Client: Which surface of the target does this binder cover?

Consultant: The target is the [ribosomal protein bS18]-alanine N-acetyltransferase of Marinobacter. The binder, a helical miniprotein of 92 residues, lies across several of its strands, the surrounding loops and part of a helix.

Client: Here is the target sequence: MGDRTKAYQQVAQGDLIIDNLTPKELPTILEIERGCHSNPWSAGIFEDCFKSTYRLWAARRNGELAGFAVVAYQYDEAHLLNLCVAPAARGLGVARRLLQYLIARSGHDGMQLLLLEVRHSNRPAYRLYCSEGFEQVGVRPDYYPAPNGRENARVMTRPCLL

And here is the starting binder: SLPELIRELYEAMMRVRTPEERAEVSRRYVGRLLEHARRDPRAFAAAANKARIRQPGVSLLLDLIEQAVIDEESRRRAREILKERYGVDLPD

Structure prediction before any mutation:
Amino acid sequence: MGDRTKAYQQVAQGDLIIDNLTPKELPTILEIERGCHSNPWSAGIFEDCFKSTYRLWAARRNGELAGFAVVAYQYDEAHLLNLCVAPAARGLGVARRLLQYLIARSGHDGMQLLLLEVRHSNRPAYRLYCSEGFEQVGVRPDYYPAPNGRENARVMTRPCLL
Amino acid sequence: SLPELIRELYEAMMRVRTPEERAEVSRRYVGRLLEHARRDPRAFAAAANKARIRQPGVSLLLDLIEQAVIDEESRRRAREILKERYGVDLPD
């Protein structure tokens, strides 16, 4: 029954389909990851996520991996650990679609709060998160590596149900 | 050590099934976490960063502990969330 609902969602968004990321895609995942982050996750980190209870979501455009998200649940919290869109797929709403999906899915799975960290300088991501109901609740000083030292992170949270 | 303390916290939090259990775990660890954060705030932040991916779900509590030692305004905000979500009463 739930699979039919997901299938409709997968088809209805102009060839953008959201489903499970798979381990066989690891080479493509790493290529996309390197295009997103100056300090990309290693293959080992992704392999550990696949072998655990993490939620790994894929966005596919015309059957090709366009982006992905990694979410960890703990009790009633959903932690968005990674959200990444391939450079060639940017500006097409892929990140917003993944974010909306994981928010709705986390709420359906019984989570009450979403939490993430984002680079202070990443204004487009910050604006996206605010537009989807996230609020900044803290700052982590010098959290991220940067070219001339380190950069602060914003800590942002959102209720799963607004 | 601080990494071991964070791992113990994470393992305890993974067994939480109720708000009361979360509060009990939080009260058990907050004092020792605060001592580490007061002693060396940057080492505390670095340890929390290293735990982020493989020990998820403790990040908000660790952030609130860090905020509690920065300044009085940050401590006031952290106190509210620590009380409301984690059942922790920070002393004045």

How certain are your answers?

Consultant: Every structure and outcome here is a computed prediction, plausible but unconfirmed by measurement. Each step makes one replacement in the best design so far and is compared with that design.

Client: Is R52W likely to make the binder stickier toward the target?

Consultant: No, it is predicted to be far less sticky. In binder helix 3, R52 forms a salt bridge with target E117, hydrogen bonds to Y143 and the L81 backbone, and rests against Y143. Tryptophan instead leans on target W41, H79 and L81, apparently a poor exchange for that polar network.

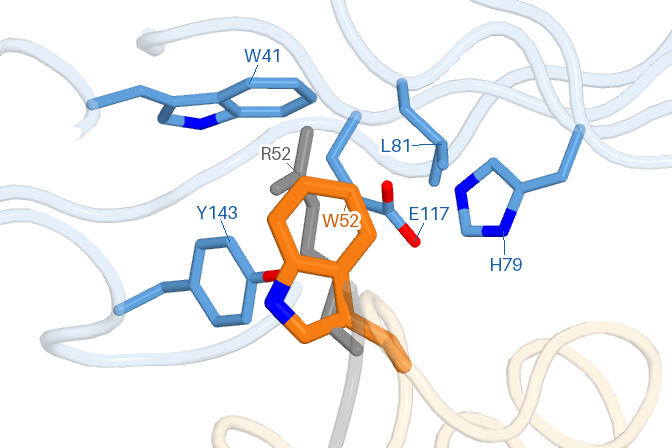
R52W beside target W41, H79, L81, E117 and Y143, with the old side chain gray, the new one orange and target residues blue. Here and below, any dashes link polar atoms that lie close in one sampled model; the description keeps to bonds found in a majority of the models.

Client: How does R85L compare in affinity with the best design so far?

Consultant: It is predicted to fall far short. R85, in binder helix 5, pairs with the target's acidic D76 and E77 and touches L113. Leucine cannot supply that charge, which may explain the loss, though the variant's placement is too uncertain to describe.

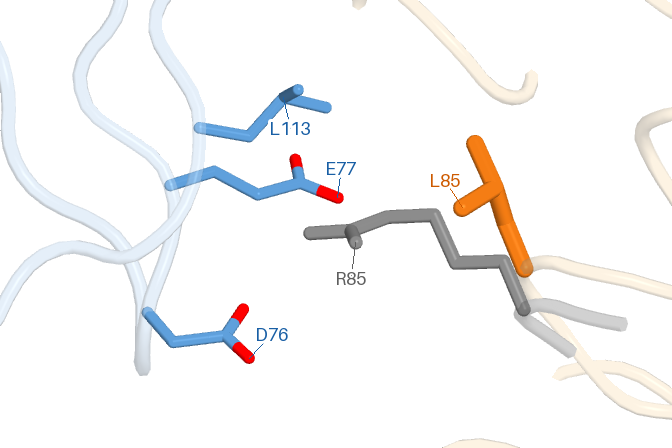
R85L with target D76, E77 and L113.

Client: Does R42W do anything to binding at all?

Consultant: Yes, it greatly weakens predicted binding. R42, in binder helix 3, lies against target D142 and forms a salt bridge with it. Tryptophan keeps the contact without the charge, suggesting that the ion pair is what matters.

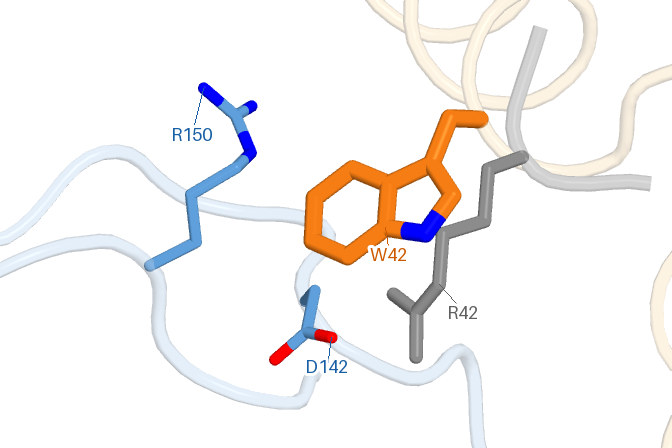
R42W near target D142 and R150.

Client: If we make V16M, do we lose affinity?

Consultant: Yes, predicted affinity falls. V16 sits in a binder loop against target Y75, and methionine does the same. The contacts leave the loss unexplained, although a longer, flexible side chain may cost more to hold still.

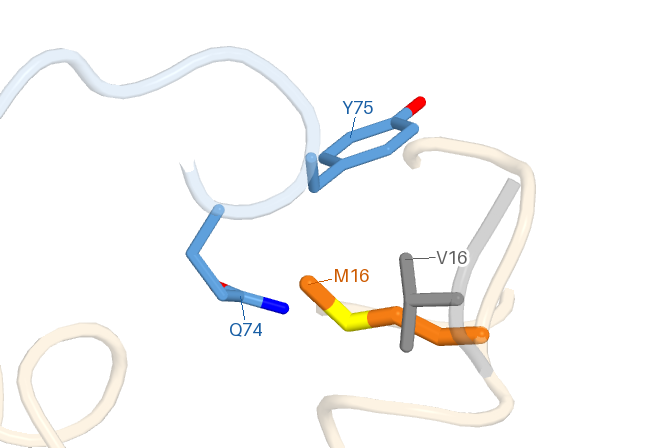
V16M beside target Q74 and Y75.

Client: Would R54E likely compromise the binder's hold?

Consultant: Yes, the modelled hold is much weaker. R54, in the loop after binder helix 3, makes a salt bridge with D48 on a target helix. Glutamate has the same charge as that partner and finds no lasting contact.

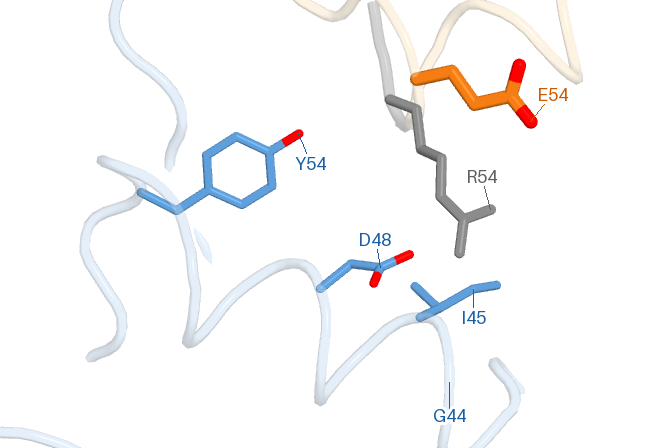
R54E with target G44, I45, D48 and Y54.

Client: Is G57M likely to make the binder stickier?

Consultant: No, it is expected to be much less sticky. G57, in the same binder loop, only grazes target Q74, E77 and H79. The methionine variant has no reliable placement, so the cause is uncertain; the loop may need glycine's small size or backbone freedom.

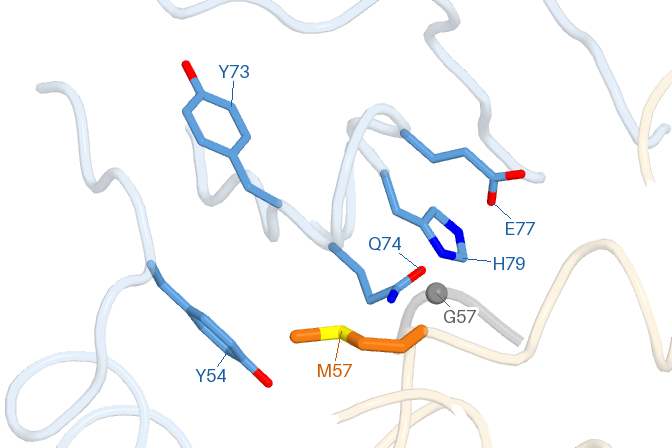
G57M among target Y54, Y73, Q74, E77 and H79.

Client: How does L60F compare in affinity with the best design so far?

Consultant: It is predicted to outperform it. L60, in binder helix 4, rests on target L115. Phenylalanine keeps that contact and also reaches target L113, V137, V155 and T157, so its broad ring probably covers this largely nonpolar strand surface more fully. L60F is carried forward.

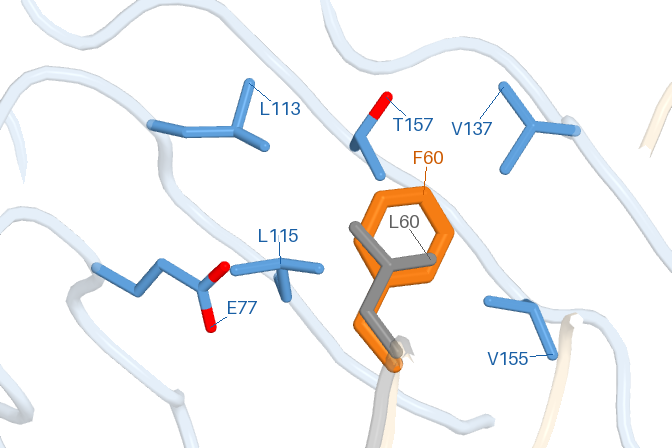
L60F with target E77, L113, L115, V137, V155 and T157.

Client: Does R52F do anything to binding?

Consultant: Yes, it sharply weakens predicted binding. Binder R52 gives up its salt bridge to target E117 and its contact with Y143, and the ring settles against target H79 and L81. Binder F60 also loses touch with target V155. As with tryptophan, aromatic packing seems no substitute for arginine.

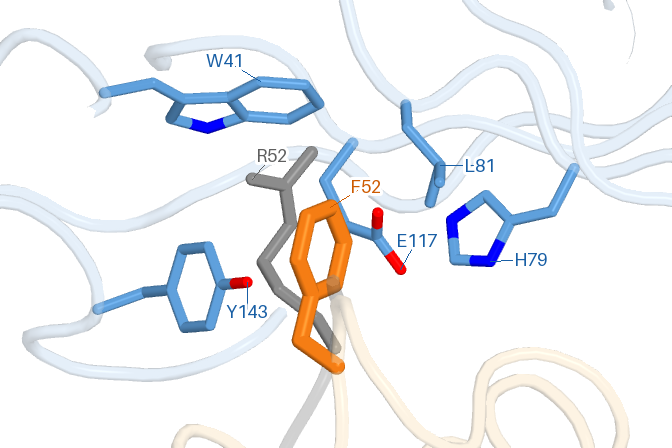
R52F beside target W41, H79, L81, E117 and Y143.

Client: If we make I53R, do we lose affinity?

Consultant: No, predicted affinity is about the same. In its binder loop, I53 nestles against target W41 and I45, and its backbone hydrogen bonds to target Y54. Arginine holds no stable contact, and the interface shifts: binder R77 and I81 meet target V137, while binder R22 and R54 lose salt bridges. Gains may offset losses, but I53 stays.

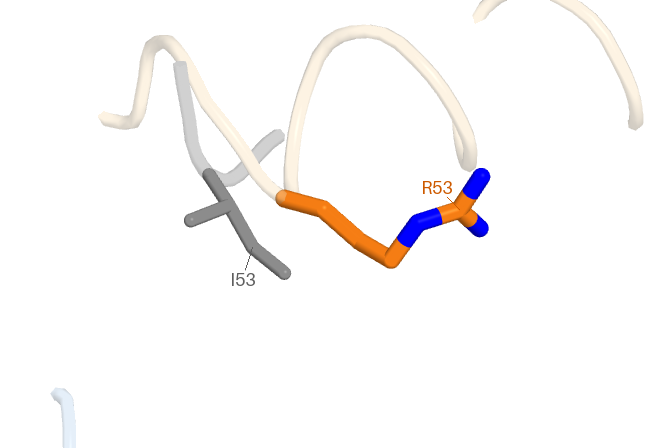
I53R with the old binder laid onto the new pose and no target residue close enough to draw.

Client: Would A45Q likely compromise the hold?

Consultant: Yes, severely, according to the prediction. A45, in binder helix 3, just brushes the target loop of P141, D142 and Y143. Glutamine adds a hydrogen bond to the target P141 backbone, but binder R52 comes away from target Y143. The extra bulk may disturb the fit along this loop.

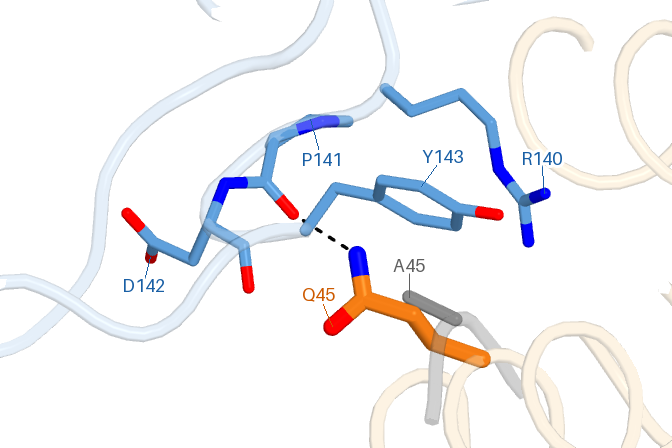
A45Q with target R140, P141, D142 and Y143.

Client: Is R52L likely to make the binder stickier?

Consultant: No, it is predicted to be far less sticky. Leucine touches target L81 but replaces neither the arginine's salt bridge to target E117 nor its contact with Y143. Since a smaller nonpolar residue also fares badly, ring bulk alone is unlikely to explain the earlier losses here.

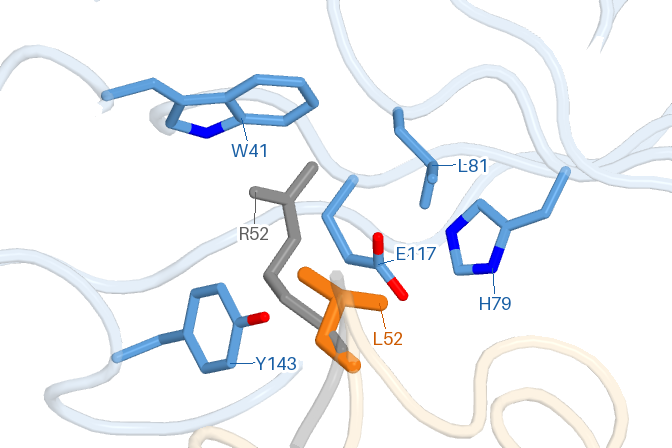
R52L among target W41, H79, L81, E117 and Y143.

Client: How does F60T compare with the best design so far?

Consultant: Its computed affinity falls far short. Threonine is small and polar, and presumably cannot span the target strands that binder F60 covers around L115 and V155. That remains an inference, because the variant has no dependable bound arrangement.

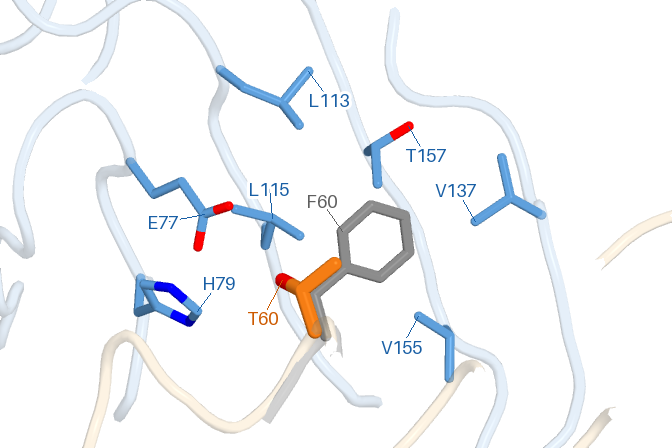
F60T laid onto the earlier design's pose, with target E77, H79, L113, L115, V137, V155 and T157.

Client: Does R77K do anything to binding at all?

Consultant: Not really, it is predicted to be about neutral. R77, in binder helix 5, only skims target V137, and lysine makes no persistent contact. The charge is preserved and little seems to be at stake, so the binder keeps R77.

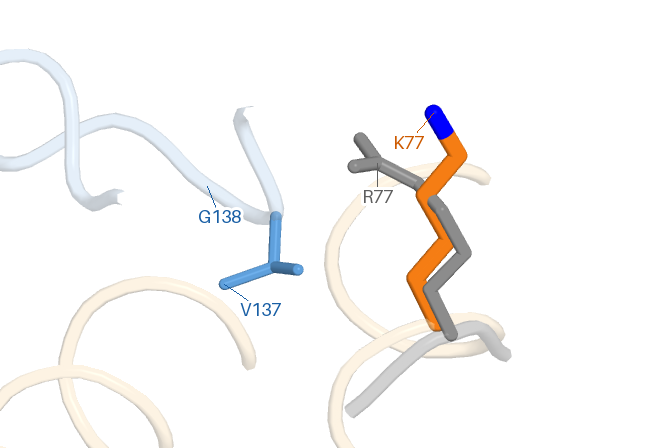
R77K near target V137 and G138.

Client: If we make E66R, do we lose affinity?

Consultant: Yes, modelled affinity falls steeply. E66, in binder helix 4, forms a salt bridge with target R140. Arginine lies against that residue and hydrogen bonds to the target P141 backbone, but it puts positive charges side by side, which probably outweighs those contacts.

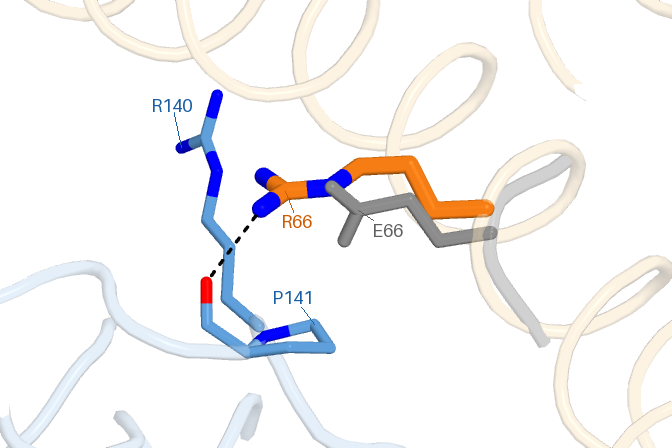
E66R beside target R140 and P141.

Client: Would V16A likely compromise the hold?

Consultant: Yes, the hold is expected to loosen. Alanine hardly reaches target Y75, where valine sits snugly, and binder R22 loses its salt bridge to target D76. Together with the methionine result, this suggests that valine's size and shape suit the spot.

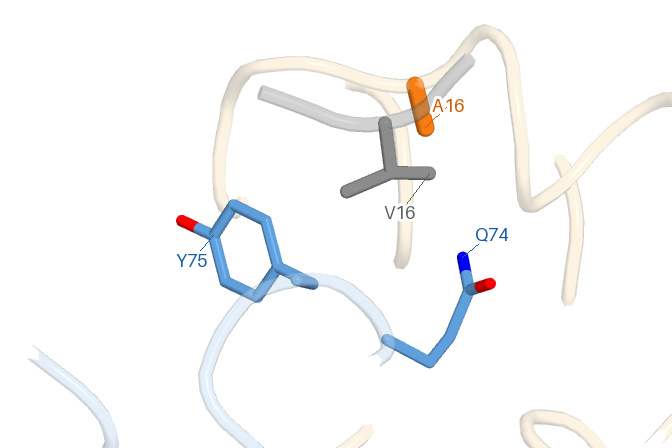
V16A with target Q74 and Y75.

Client: Is A45F likely to make the binder stickier?

Consultant: No, it is computed to be much less sticky. Phenylalanine presses against target P141, which alanine merely brushes. Both a polar and an aromatic enlargement add contact yet fare badly, so there is probably little room at this binder position.

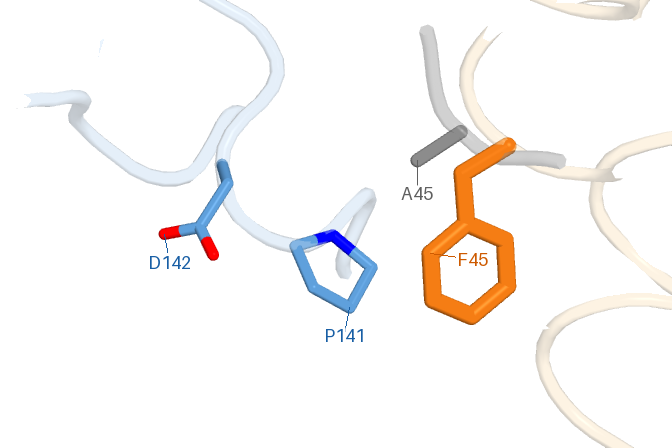
A45F near target P141 and D142.

Client: How does P19K compare in affinity with the best design so far?

Consultant: It is predicted to outperform it. P19, in binder helix 2, makes only glancing contact with target Y75, whereas K19 hydrogen bonds to it through the binder backbone. Proline lacks a backbone amide hydrogen, so the benefit may come from removing proline more than from adding a charge. P19K is carried forward.

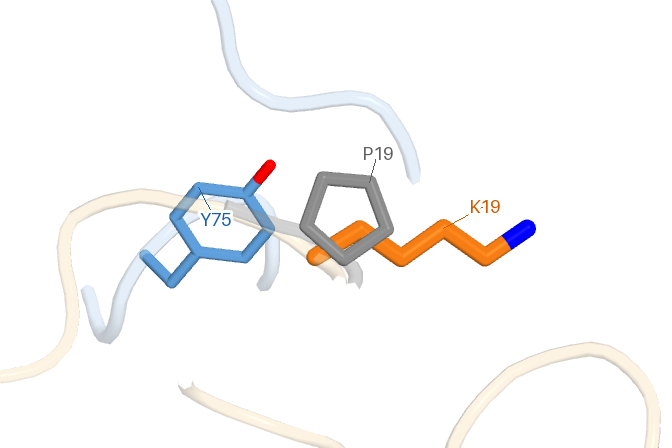
P19K beside target Y75.

Client: With K19 in place, does R52F do anything to binding?

Consultant: Yes, it again greatly weakens predicted binding. Binder R52 rests on target Y143, while phenylalanine turns to target L81, and binder N49 loses its hydrogen bond to the Y143 backbone. The arginine shows no salt bridge in this design, so its value may also lie in securing the contact with that tyrosine.

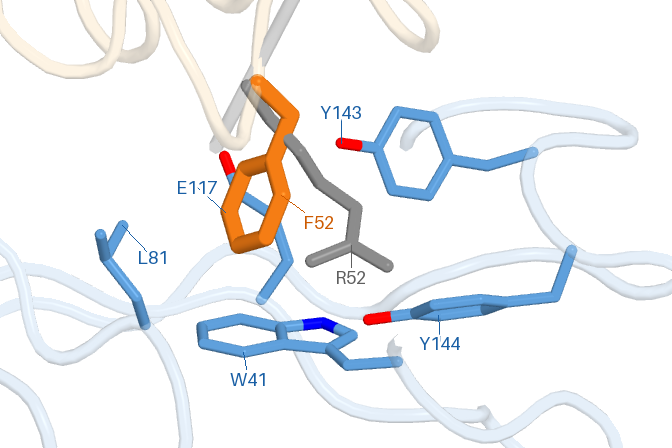
R52F with target W41, L81, E117, Y143 and Y144.

Client: Which design is best overall?

Consultant: The one carrying L60F and P19K. It is predicted to bind far better than the starting design, and its interface is modelled with confidence.

Its sequence is: SLPELIRELYEAMMRVRTKEERAEVSRRYVGRLLEHARRDPRAFAAAANKARIRQPGVSFLLDLIEQAVIDEESRRRAREILKERYGVDLPD

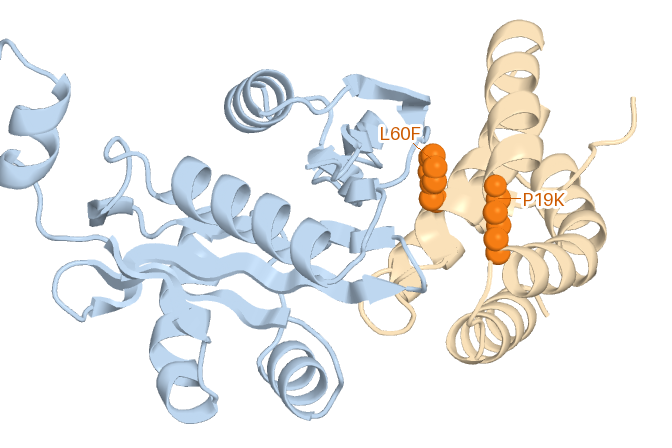
The whole final complex, with the target pale blue, the binder pale orange and the side chains from P19K and L60F as orange spheres.

Client: What does this target want from a binder?

Consultant: The predictions favor a nonpolar center surrounded by matched charges. At binder position 60 they prefer phenylalanine to leucine or threonine, spread over the target strands around L115. Around it they favor binder R42 facing target D142, binder R54 facing target D48, binder R85 facing target D76 and E77, and binder E66 facing target R140. At binder position 52, beside target Y143, arginine beats every nonpolar replacement tried.

Near target Y75, they favor valine at binder position 16 and a backbone able to hydrogen bond at 19, as with lysine. Binder positions 45 and, less certainly, 57 seem best kept small, while 53 tolerates arginine and 77 tolerates lysine. The predictions argue against removing or reversing the paired charges, shrinking the ring at binder position 60, or adding bulk at 45, even when the replacement brings a new contact.